# Substitutions in a minibinder against a Caulobacter Hint domain-containing protein

The target was a Hint domain-containing protein from Caulobacter.

Target sequence: MLANGTQIAISATETKSIEDLRAGDTIWAAGLGRDWKAATVQFSSGTGPDSAFQAVQCILDGGRELICVRRQKLLTTRGLLSTENIWPGDKLIQADGQTVQIVALALGTSTRGEHAVATSTRPTSNPEGHLIVAQGVIVADYMLSVGSWSAHQEAPVS

Starting binder, 74 residues: LDFRGYELVSVKKRKREVDGKIVTYYSLLFRNKKGEELEVFIGSPKSKPVYFSFDDFTIDPEVEEAIYKIIEKV

Predicted starting complex, target first:
């Protein structure tokens, strides 16, 4: 889940607010090889505006922000990690493969509302086709974020 | 230090290992009258000022500057 107003890439050059994406819409998706292509939104759900949730605001070098739930998975130089395991000094990976450092994090209550999109209707542990671009950085879509990768007692390869 | 009904409750200097290196960051805990908490984690205070916003809690430049002065002493 990402905050409403989060800009999601729908092509190489265009973005759309996450809450405006609906099932059937185009989204820019890839796997770990950054094989960006047009894909179809298969899942879209959210709280609507003016809804409270427990949020993490990531402040990136250069002042860009990303606001999400604690369990939102972000692609980092240490792997695909839940936001609750990310700290200042960690680096996020941008759509072009360049890194950007997290300079600050804030944990609190947001009233923006939250929204989820995914390229499938079922949870997955496979990142292929489930990485999307939010605020210019690579994140897991909803079905990869809630997938069993870190939540099932399986030992991850790291 | 106070802003938008939040008071600074604690400041902690923290360390973690990143890629074999020790990284220092600061944990600031704020609380309002309703008991709602805002926890802020800030990297080393050596960089230029970073303006950031938390929905209904925009940190004014003066408050941000005061935060950086506090963490310099920790």
């Amino acid at each position: 889940m990402l905050a409403n107003g989060t800009q999601i890439a729908i092509s190489a050059t265009e973005t759309k607010s996450i809450e405006d994406l609906r099932a059937g819409d185009t989204i820019w998706a890839a796997g770990l090889g950054r094989d960006w292509k047009a894909a179809t939104v298969q899942f879209s759900s959210g709280t609507g505006p003016d809804s409270a949730f427990q949020a993490v605001q990531c402040i990136l070098d250069g002042g860009r922000e990303l606001i999400c739930v604690r369990r939102q998975k972000l692609l980092t130089t240490r792997g695909l990690l839940s936001t609750e395991n990310i700290w200042p000094g960690d680096k996020l990976i941008q759509a072009d493969g360049q890194t950007v450092q997290i300079v600050a994090l804030a944990l609190g209550t947001s009233t923006r509302g939250e929204h989820a999109v995914a390229t499938s209707t079922r949870p997955t542990s496979n990142p292929e086709g489930h990485l999307i671009v939010a605020q210019g950085v690579i994140v897991a879509d909803y079905m990869l974020s809630v997938g069993s990768w870190s939540a099932h007692q399986e030992a991850p390869v790291s | 230090l106070d802003f938008r009904g939040y008071e600074l409750v604690s400041v902690k200097k923290r360390k973690r290992e990143v890629d074999g290196k020790i990284v220092t960051y600061y944990s600031l805990l704020f609380r309002n009258k309703k008991g709602e908490e805002l926890e802020v984690f800030i990297g080393s205070p050596k960089s230029k000022p970073v303006y950031f916003s938390f929905d209904d809690f925009t940190i004014d430049p003066e408050v941000e500057e005061a935060i950086y002065k506090i963490i310099e002493k920790v």

All structures and outcomes below are computed predictions, untested by experiment.

## Arg16→Tyr/Glu37→Leu

The Arg16→Tyr/Glu37→Leu candidate was predicted to perform on a par with the starting design, which remained the current lead. In binder strand 1, Arg16 had formed a salt bridge with target Asp90 while lying near the like-charged Arg78. Tyrosine kept the packing on target Trp87 and hydrogen-bonded to Asp90, so losing both an attraction and a repulsion may have evened out. Binder position 37 stayed peripheral.

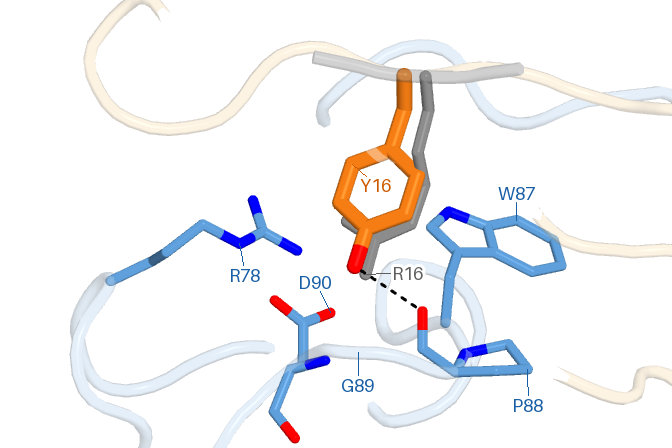
Arg16→Tyr near target Arg78, Trp87 and Asp90, with the old side chain gray, the new one orange and target residues blue. Only one of the repeated predictions is pictured each time, with dashes for its possible hydrogen bonds; only those that persist from model to model count as bonds in the text.

## Val40→Trp/Ile42→Thr

Following Val40→Trp/Ile42→Thr, predicted binding was impaired. Both original residues, in binder strand 3, had only grazed the target, near Leu105 and Val103 respectively. The candidate could not be placed reliably, so the cause was unclear. A much bulkier residue and a more polar one may have disturbed the binder's own packing.

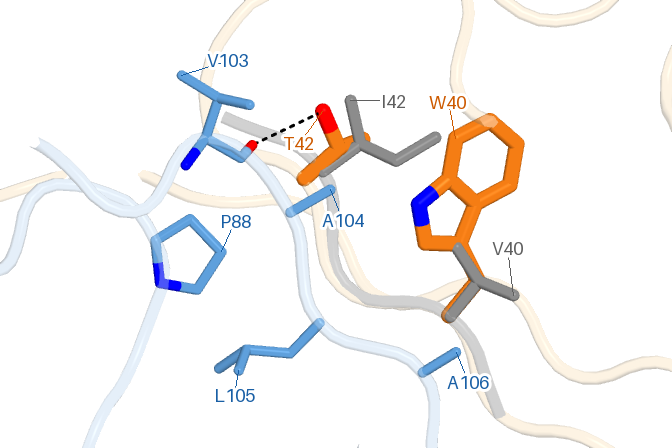
Val40→Trp/Ile42→Thr beside target Pro88 and Val103 to Ala106.

## Arg16→Lys/Asp55→Lys

The Arg16→Lys/Asp55→Lys change seemed to hurt predicted binding severely. No dependable complex emerged. Binder loop residue Asp55 had formed a salt bridge with target Arg112, so lysine there could have turned attraction into repulsion. Lys16 conserved the charge but lacked arginine's flat guanidinium group, which suits packing on target Trp87.

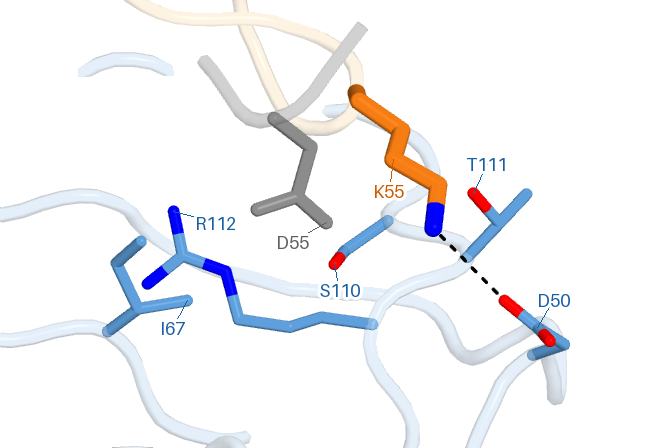
Asp55→Lys near target Ser110, Thr111 and Arg112.

## Leu38→Glu/Phe52→Glu

With Leu38→Glu/Phe52→Glu, predicted affinity fell. Phe52, in binder strand 4, had rested on target Ile59, while Leu38 in strand 3 had made only marginal contact. The candidate's position on the target was uncertain, but a carboxylate is a poor partner for isoleucine, and either new charge may have been costly to bury.

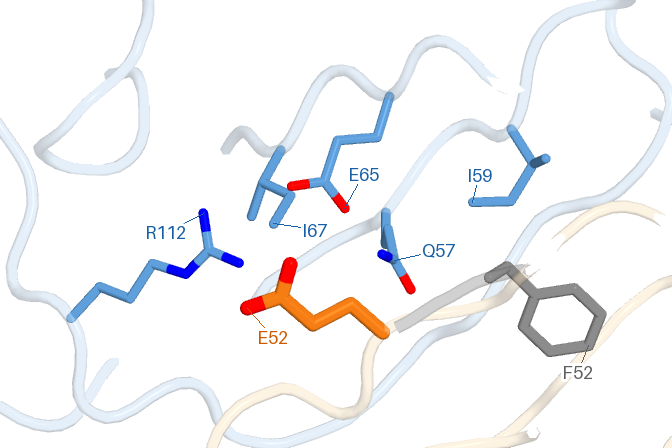
Phe52→Glu, overlaid on the earlier design's pose, near target Gln57, Ile59 and Glu65.

## Leu38→Ile/Phe41→Tyr

Against the target, the Leu38→Ile/Phe41→Tyr form was predicted to perform far better, and it became the current lead. Like phenylalanine, Tyr41 in binder strand 3 packed against target Trp87, Pro88, Leu105 and Leu107 and made backbone hydrogen bonding with Leu105. Ile38 remained at the margin, although its β-branched side chain may have stabilized the strand.

Elsewhere, binder Lys48 gained a salt bridge with target Asp61 and packing on Val103. Binder Gly43 lost its backbone bond to Val103, and binder Asp55 lost its salt bridge to Arg112. The nearly unchanged contacts at the substituted sites did not explain so large a gain.

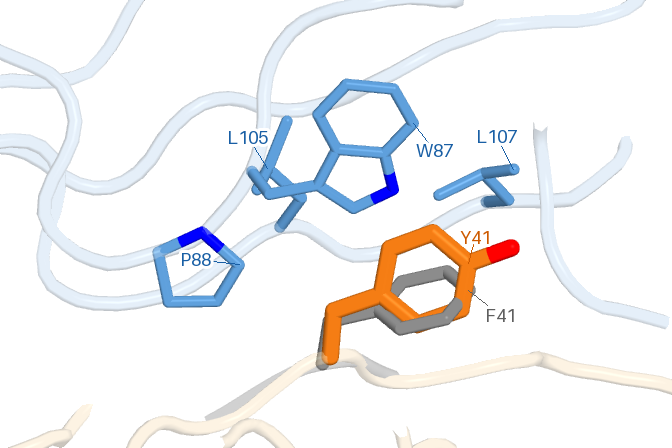
Phe41→Tyr with target Trp87, Pro88, Leu105 and Leu107.

## Arg14→Tyr/Gly43→Ile

Following Arg14→Tyr/Gly43→Ile, the complex showed improved predicted binding, and this candidate, now carrying four substitutions, became the current lead. In binder strand 3, Gly43 had only brushed the target. Ile43 packed on target Val103 and restored the backbone hydrogen bond to it, consistent with isoleucine being hydrophobic and better suited to a strand than glycine.

Binder Val18 and Val23 also gained contact with target Gly89, and binder Asp19 formed a salt bridge with Lys91. Position 14, in strand 1, had no stable target contact before or after, but an indirect contribution could not be excluded.

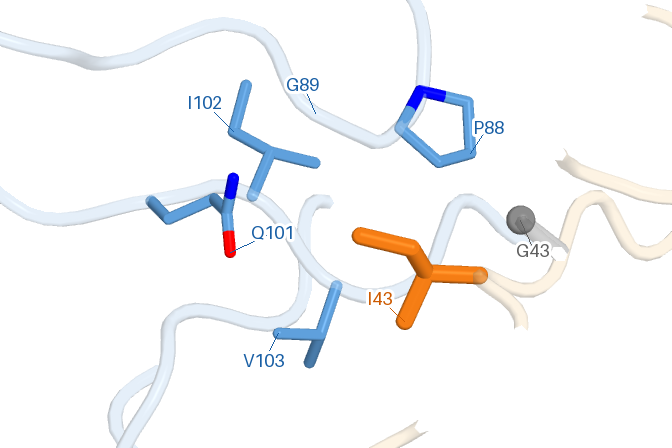
Gly43→Ile near target Pro88, Gly89 and Val103.

## Tyr25→Phe/Ser53→Lys

The Tyr25→Phe/Ser53→Lys change appeared to hurt predicted binding greatly, and it was not kept. Phe25, in binder strand 2, still packed on target Trp87 and Pro88, and Lys53 in strand 4 retained the backbone hydrogen bond to target Gln57. Binder Lys48 no longer packed on target Asp61, but these contacts hardly accounted for the size of the drop.

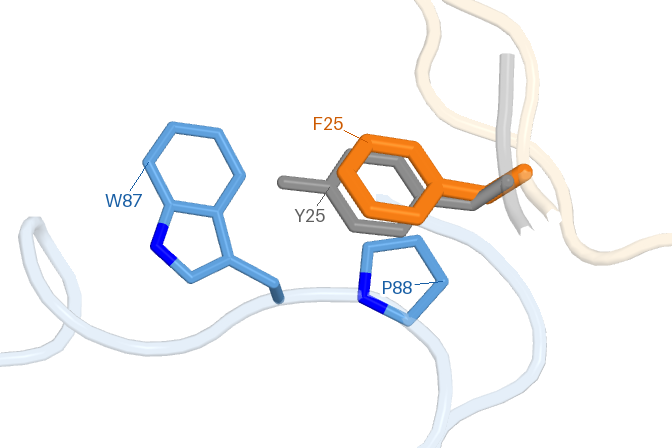
Tyr25→Phe with target Trp87 and Pro88.

## Val23→Ile/Asp55→Pro

With Val23→Ile/Asp55→Pro, modelled affinity fell sharply. Val23 in binder strand 2 had packed on target Gly89, whereas the larger isoleucine only skimmed it. Binder Asp55 was already marginal in the current lead, as was its replacement, but proline could have constrained the backbone beside Phe54, which lost contact with target Leu107.

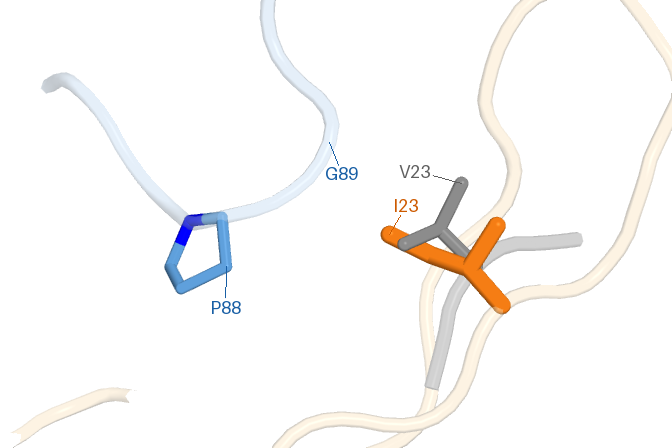
Val23→Ile near target Pro88 and Gly89.

## Val18→Asp/Tyr25→Val

The Val18→Asp/Tyr25→Val form was predicted to perform far worse than the current lead. Asp18 in binder strand 1 stayed against target Gly89 and added a hydrogen bond to Gln101. Val25 still reached target Trp87 and Pro88, though with less surface to offer than a ring. Binder Val23 lost its contact with Gly89, and binder Lys48 its salt bridge to Asp61, losses that may have outweighed the new bonds.

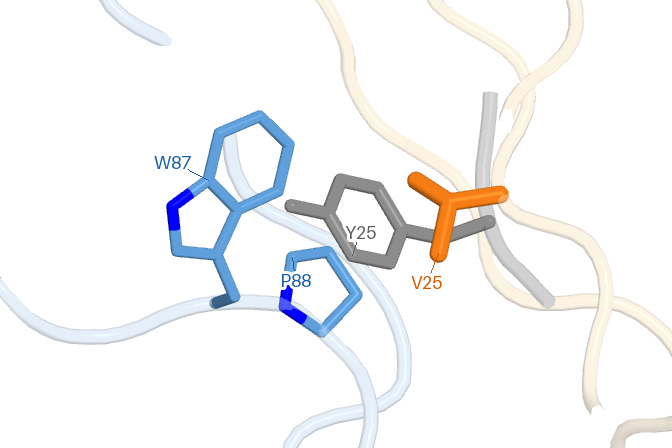
Tyr25→Val with target Trp87 and Pro88.

## Ile38→Leu/Ile43→Asn

Following Ile38→Leu/Ile43→Asn, predicted binding was severely impaired. Binder Asn43 lay against target Pro88, giving up isoleucine's packing and backbone bond with Val103. The contacts of binder Val18, Asp19 and Val23 with target Gly89 and Lys91 also disappeared. Leu38 remained peripheral, so the polar residue at 43 was the more visible suspect, although the two were not separated.

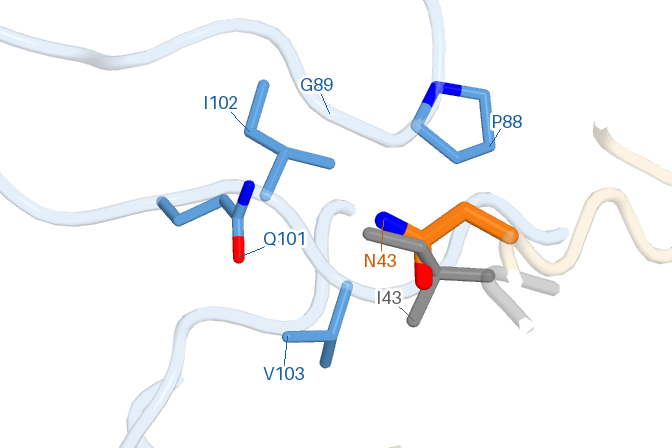
Ile43→Asn near target Pro88, Gly89 and Val103.

## Ile38→Ala/Ile43→Asn

The Ile38→Ala/Ile43→Asn change seemed to do considerable harm to predicted binding. Here binder Asn43 preserved both the packing and the backbone bond with target Val103, so losing them could not be the whole explanation for asparagine's poor showing. Its amide may simply suit that nonpolar surface less well. Binder Ala38 only grazed target Leu107, and the smaller side chain may have weakened the fold.

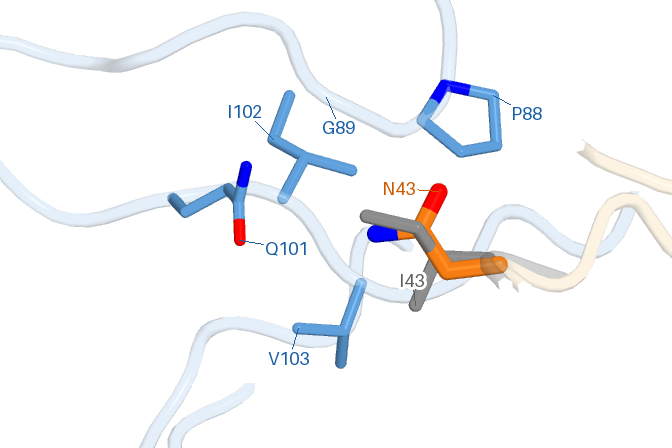
Ile43→Asn beside target Gln101, Ile102 and Val103.

## Tyr25→Gln/Glu37→Met

With Tyr25→Gln/Glu37→Met, predicted affinity dropped steeply. Binder Gln25 lost target Trp87 and scarcely reached Pro88. Binder Arg16 also left Trp87, and Tyr41 stopped packing on target Leu105, suggesting that the cluster around this patch had loosened. Binder Met37, like glutamate, stayed at the fringe near target Leu107 and Gly108.

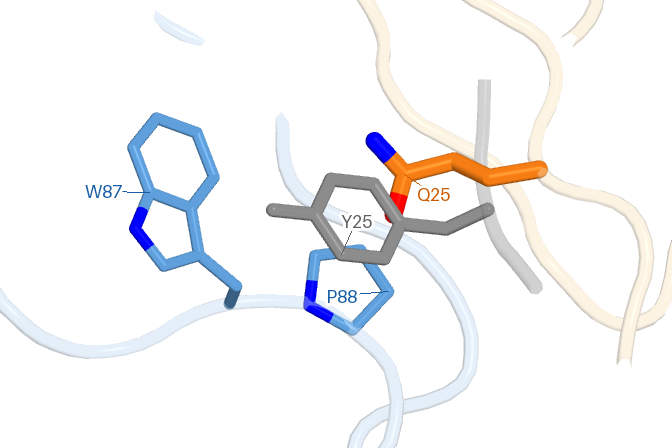
Tyr25→Gln with target Trp87 and Pro88.

## Tyr25→Phe/Ile43→Asn

Against the target, the Tyr25→Phe/Ile43→Asn form was computed to perform far worse than the current lead. Binder Phe25 held target Trp87 and Pro88 and added Pro156. Binder Asn43 packed on Pro88 and Val103 but lacked the backbone bond, and binder Val50 lost Val103. Both substitutions had appeared in other poorly performing candidates, so neither could be singled out.

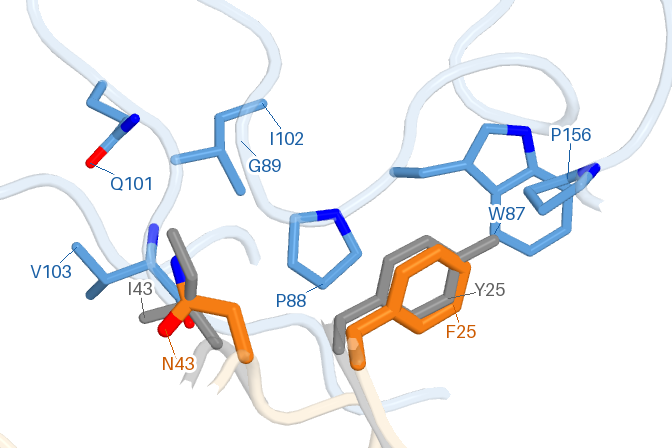
Tyr25→Phe/Ile43→Asn near target Trp87, Pro88, Val103 and Pro156.

## Ser53→Glu/Phe54→Leu

Following Ser53→Glu/Phe54→Leu, modelled binding was greatly impaired. Phe54 in binder strand 4 had covered target Gln57 and the stretch from Ala106 to Ser110. Leucine missed Leu107 and Thr109, suggesting that this surface favored a broad, flat ring. Binder Glu53 kept the backbone bond to Gln57, leaving the effect of its charge unclear.

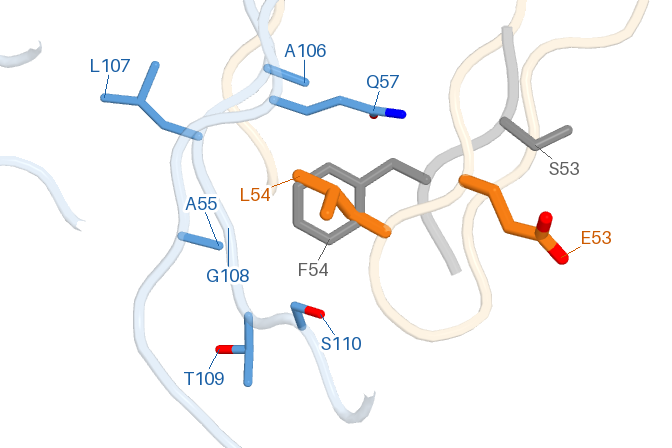
Ser53→Glu/Phe54→Leu near target Gln57 and Ala106 to Ser110.

## Asp19→Asn/Ser53→Arg

The Asp19→Asn/Ser53→Arg change appeared to hurt predicted binding badly. Binder loop residue Asp19 had made a hydrogen bond with target Thr77 and a salt bridge with Lys91, and neutral asparagine kept neither. Binder Arg53 retained the backbone bond to target Gln57. Every long, charged residue tried at 53 accompanied a large drop, possibly reflecting a preference for a small side chain, though none was tested alone.

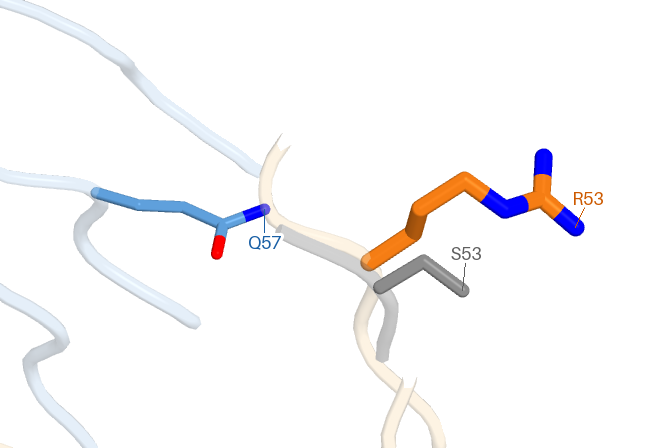
Ser53→Arg beside target Gln57.

## Glu37→Asp/Val50→Thr

With Glu37→Asp/Val50→Thr, computed affinity fell by a wide margin. Binder loop residue Val50 had packed on target Val103, whereas threonine, similar in shape but polar, lay against Ile59. Nearby binder Lys48 lost both its packing and its salt bridge with target Asp61, suggesting a shifted loop. Binder Asp37 stayed peripheral, although aspartate's low strand propensity may have contributed.

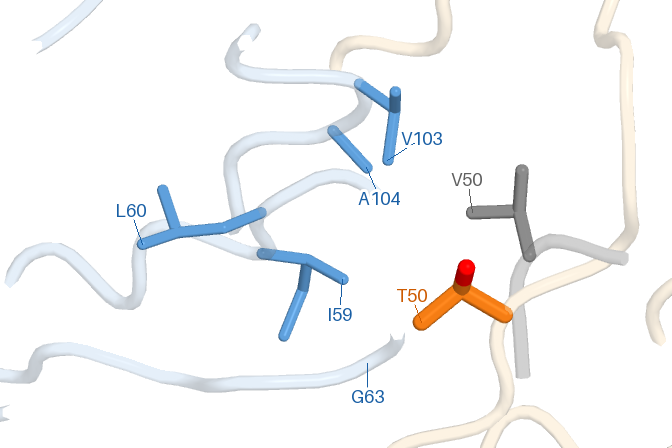
Val50→Thr near target Ile59, Val103 and Ala104.

## The final design and the target's preferences

The best design carried Arg14→Tyr/Leu38→Ile/Phe41→Tyr/Gly43→Ile. It was predicted to bind far better than the starting design, and its interface was modelled with confidence.

Final sequence: LDFRGYELVSVKKYKREVDGKIVTYYSLLFRNKKGEEIEVYIISPKSKPVYFSFDDFTIDPEVEEAIYKIIEKV

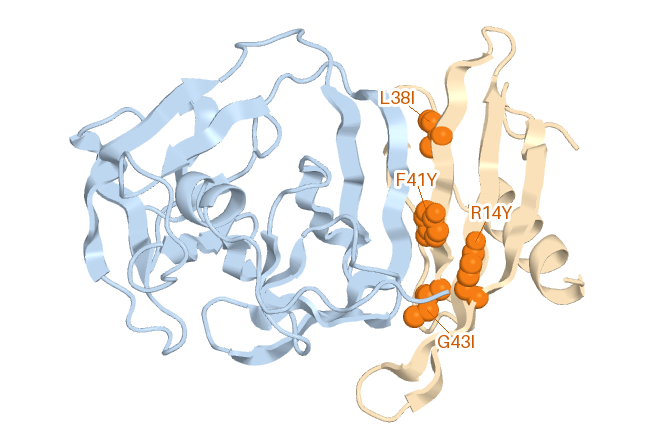
The final complex, with the target pale blue, the binder pale orange and side chains that differ from the start as orange spheres.

The predictions favored a binder that paired strand 3 with the target, through backbone bonds from Glu39, Tyr41 and Ile43 to target Leu107, Leu105 and Val103. They favored binder tyrosines at 25 and 41 over target Trp87 and Pro88, and phenylalanines at 52 and 54 over target Ile59 and the Ala106 to Ser110 stretch. Nonpolar, β-branched residues were preferred at binder 43 and 50 against target Val103, at 18 and 23 against Gly89, and at the marginal position 38. Around these, binder Arg16, Asp19 and Lys48 complemented the charges of target Asp90, Lys91 and Asp61.

The predictions argued against polar replacements at binder 43, 50 and 52, smaller side chains at 25 and 54, long charged residues at 53, neutralizing Asp19, and lysine or proline at 55. Because every substitution was tested as one of a pair, these preferences for individual positions remain inferences.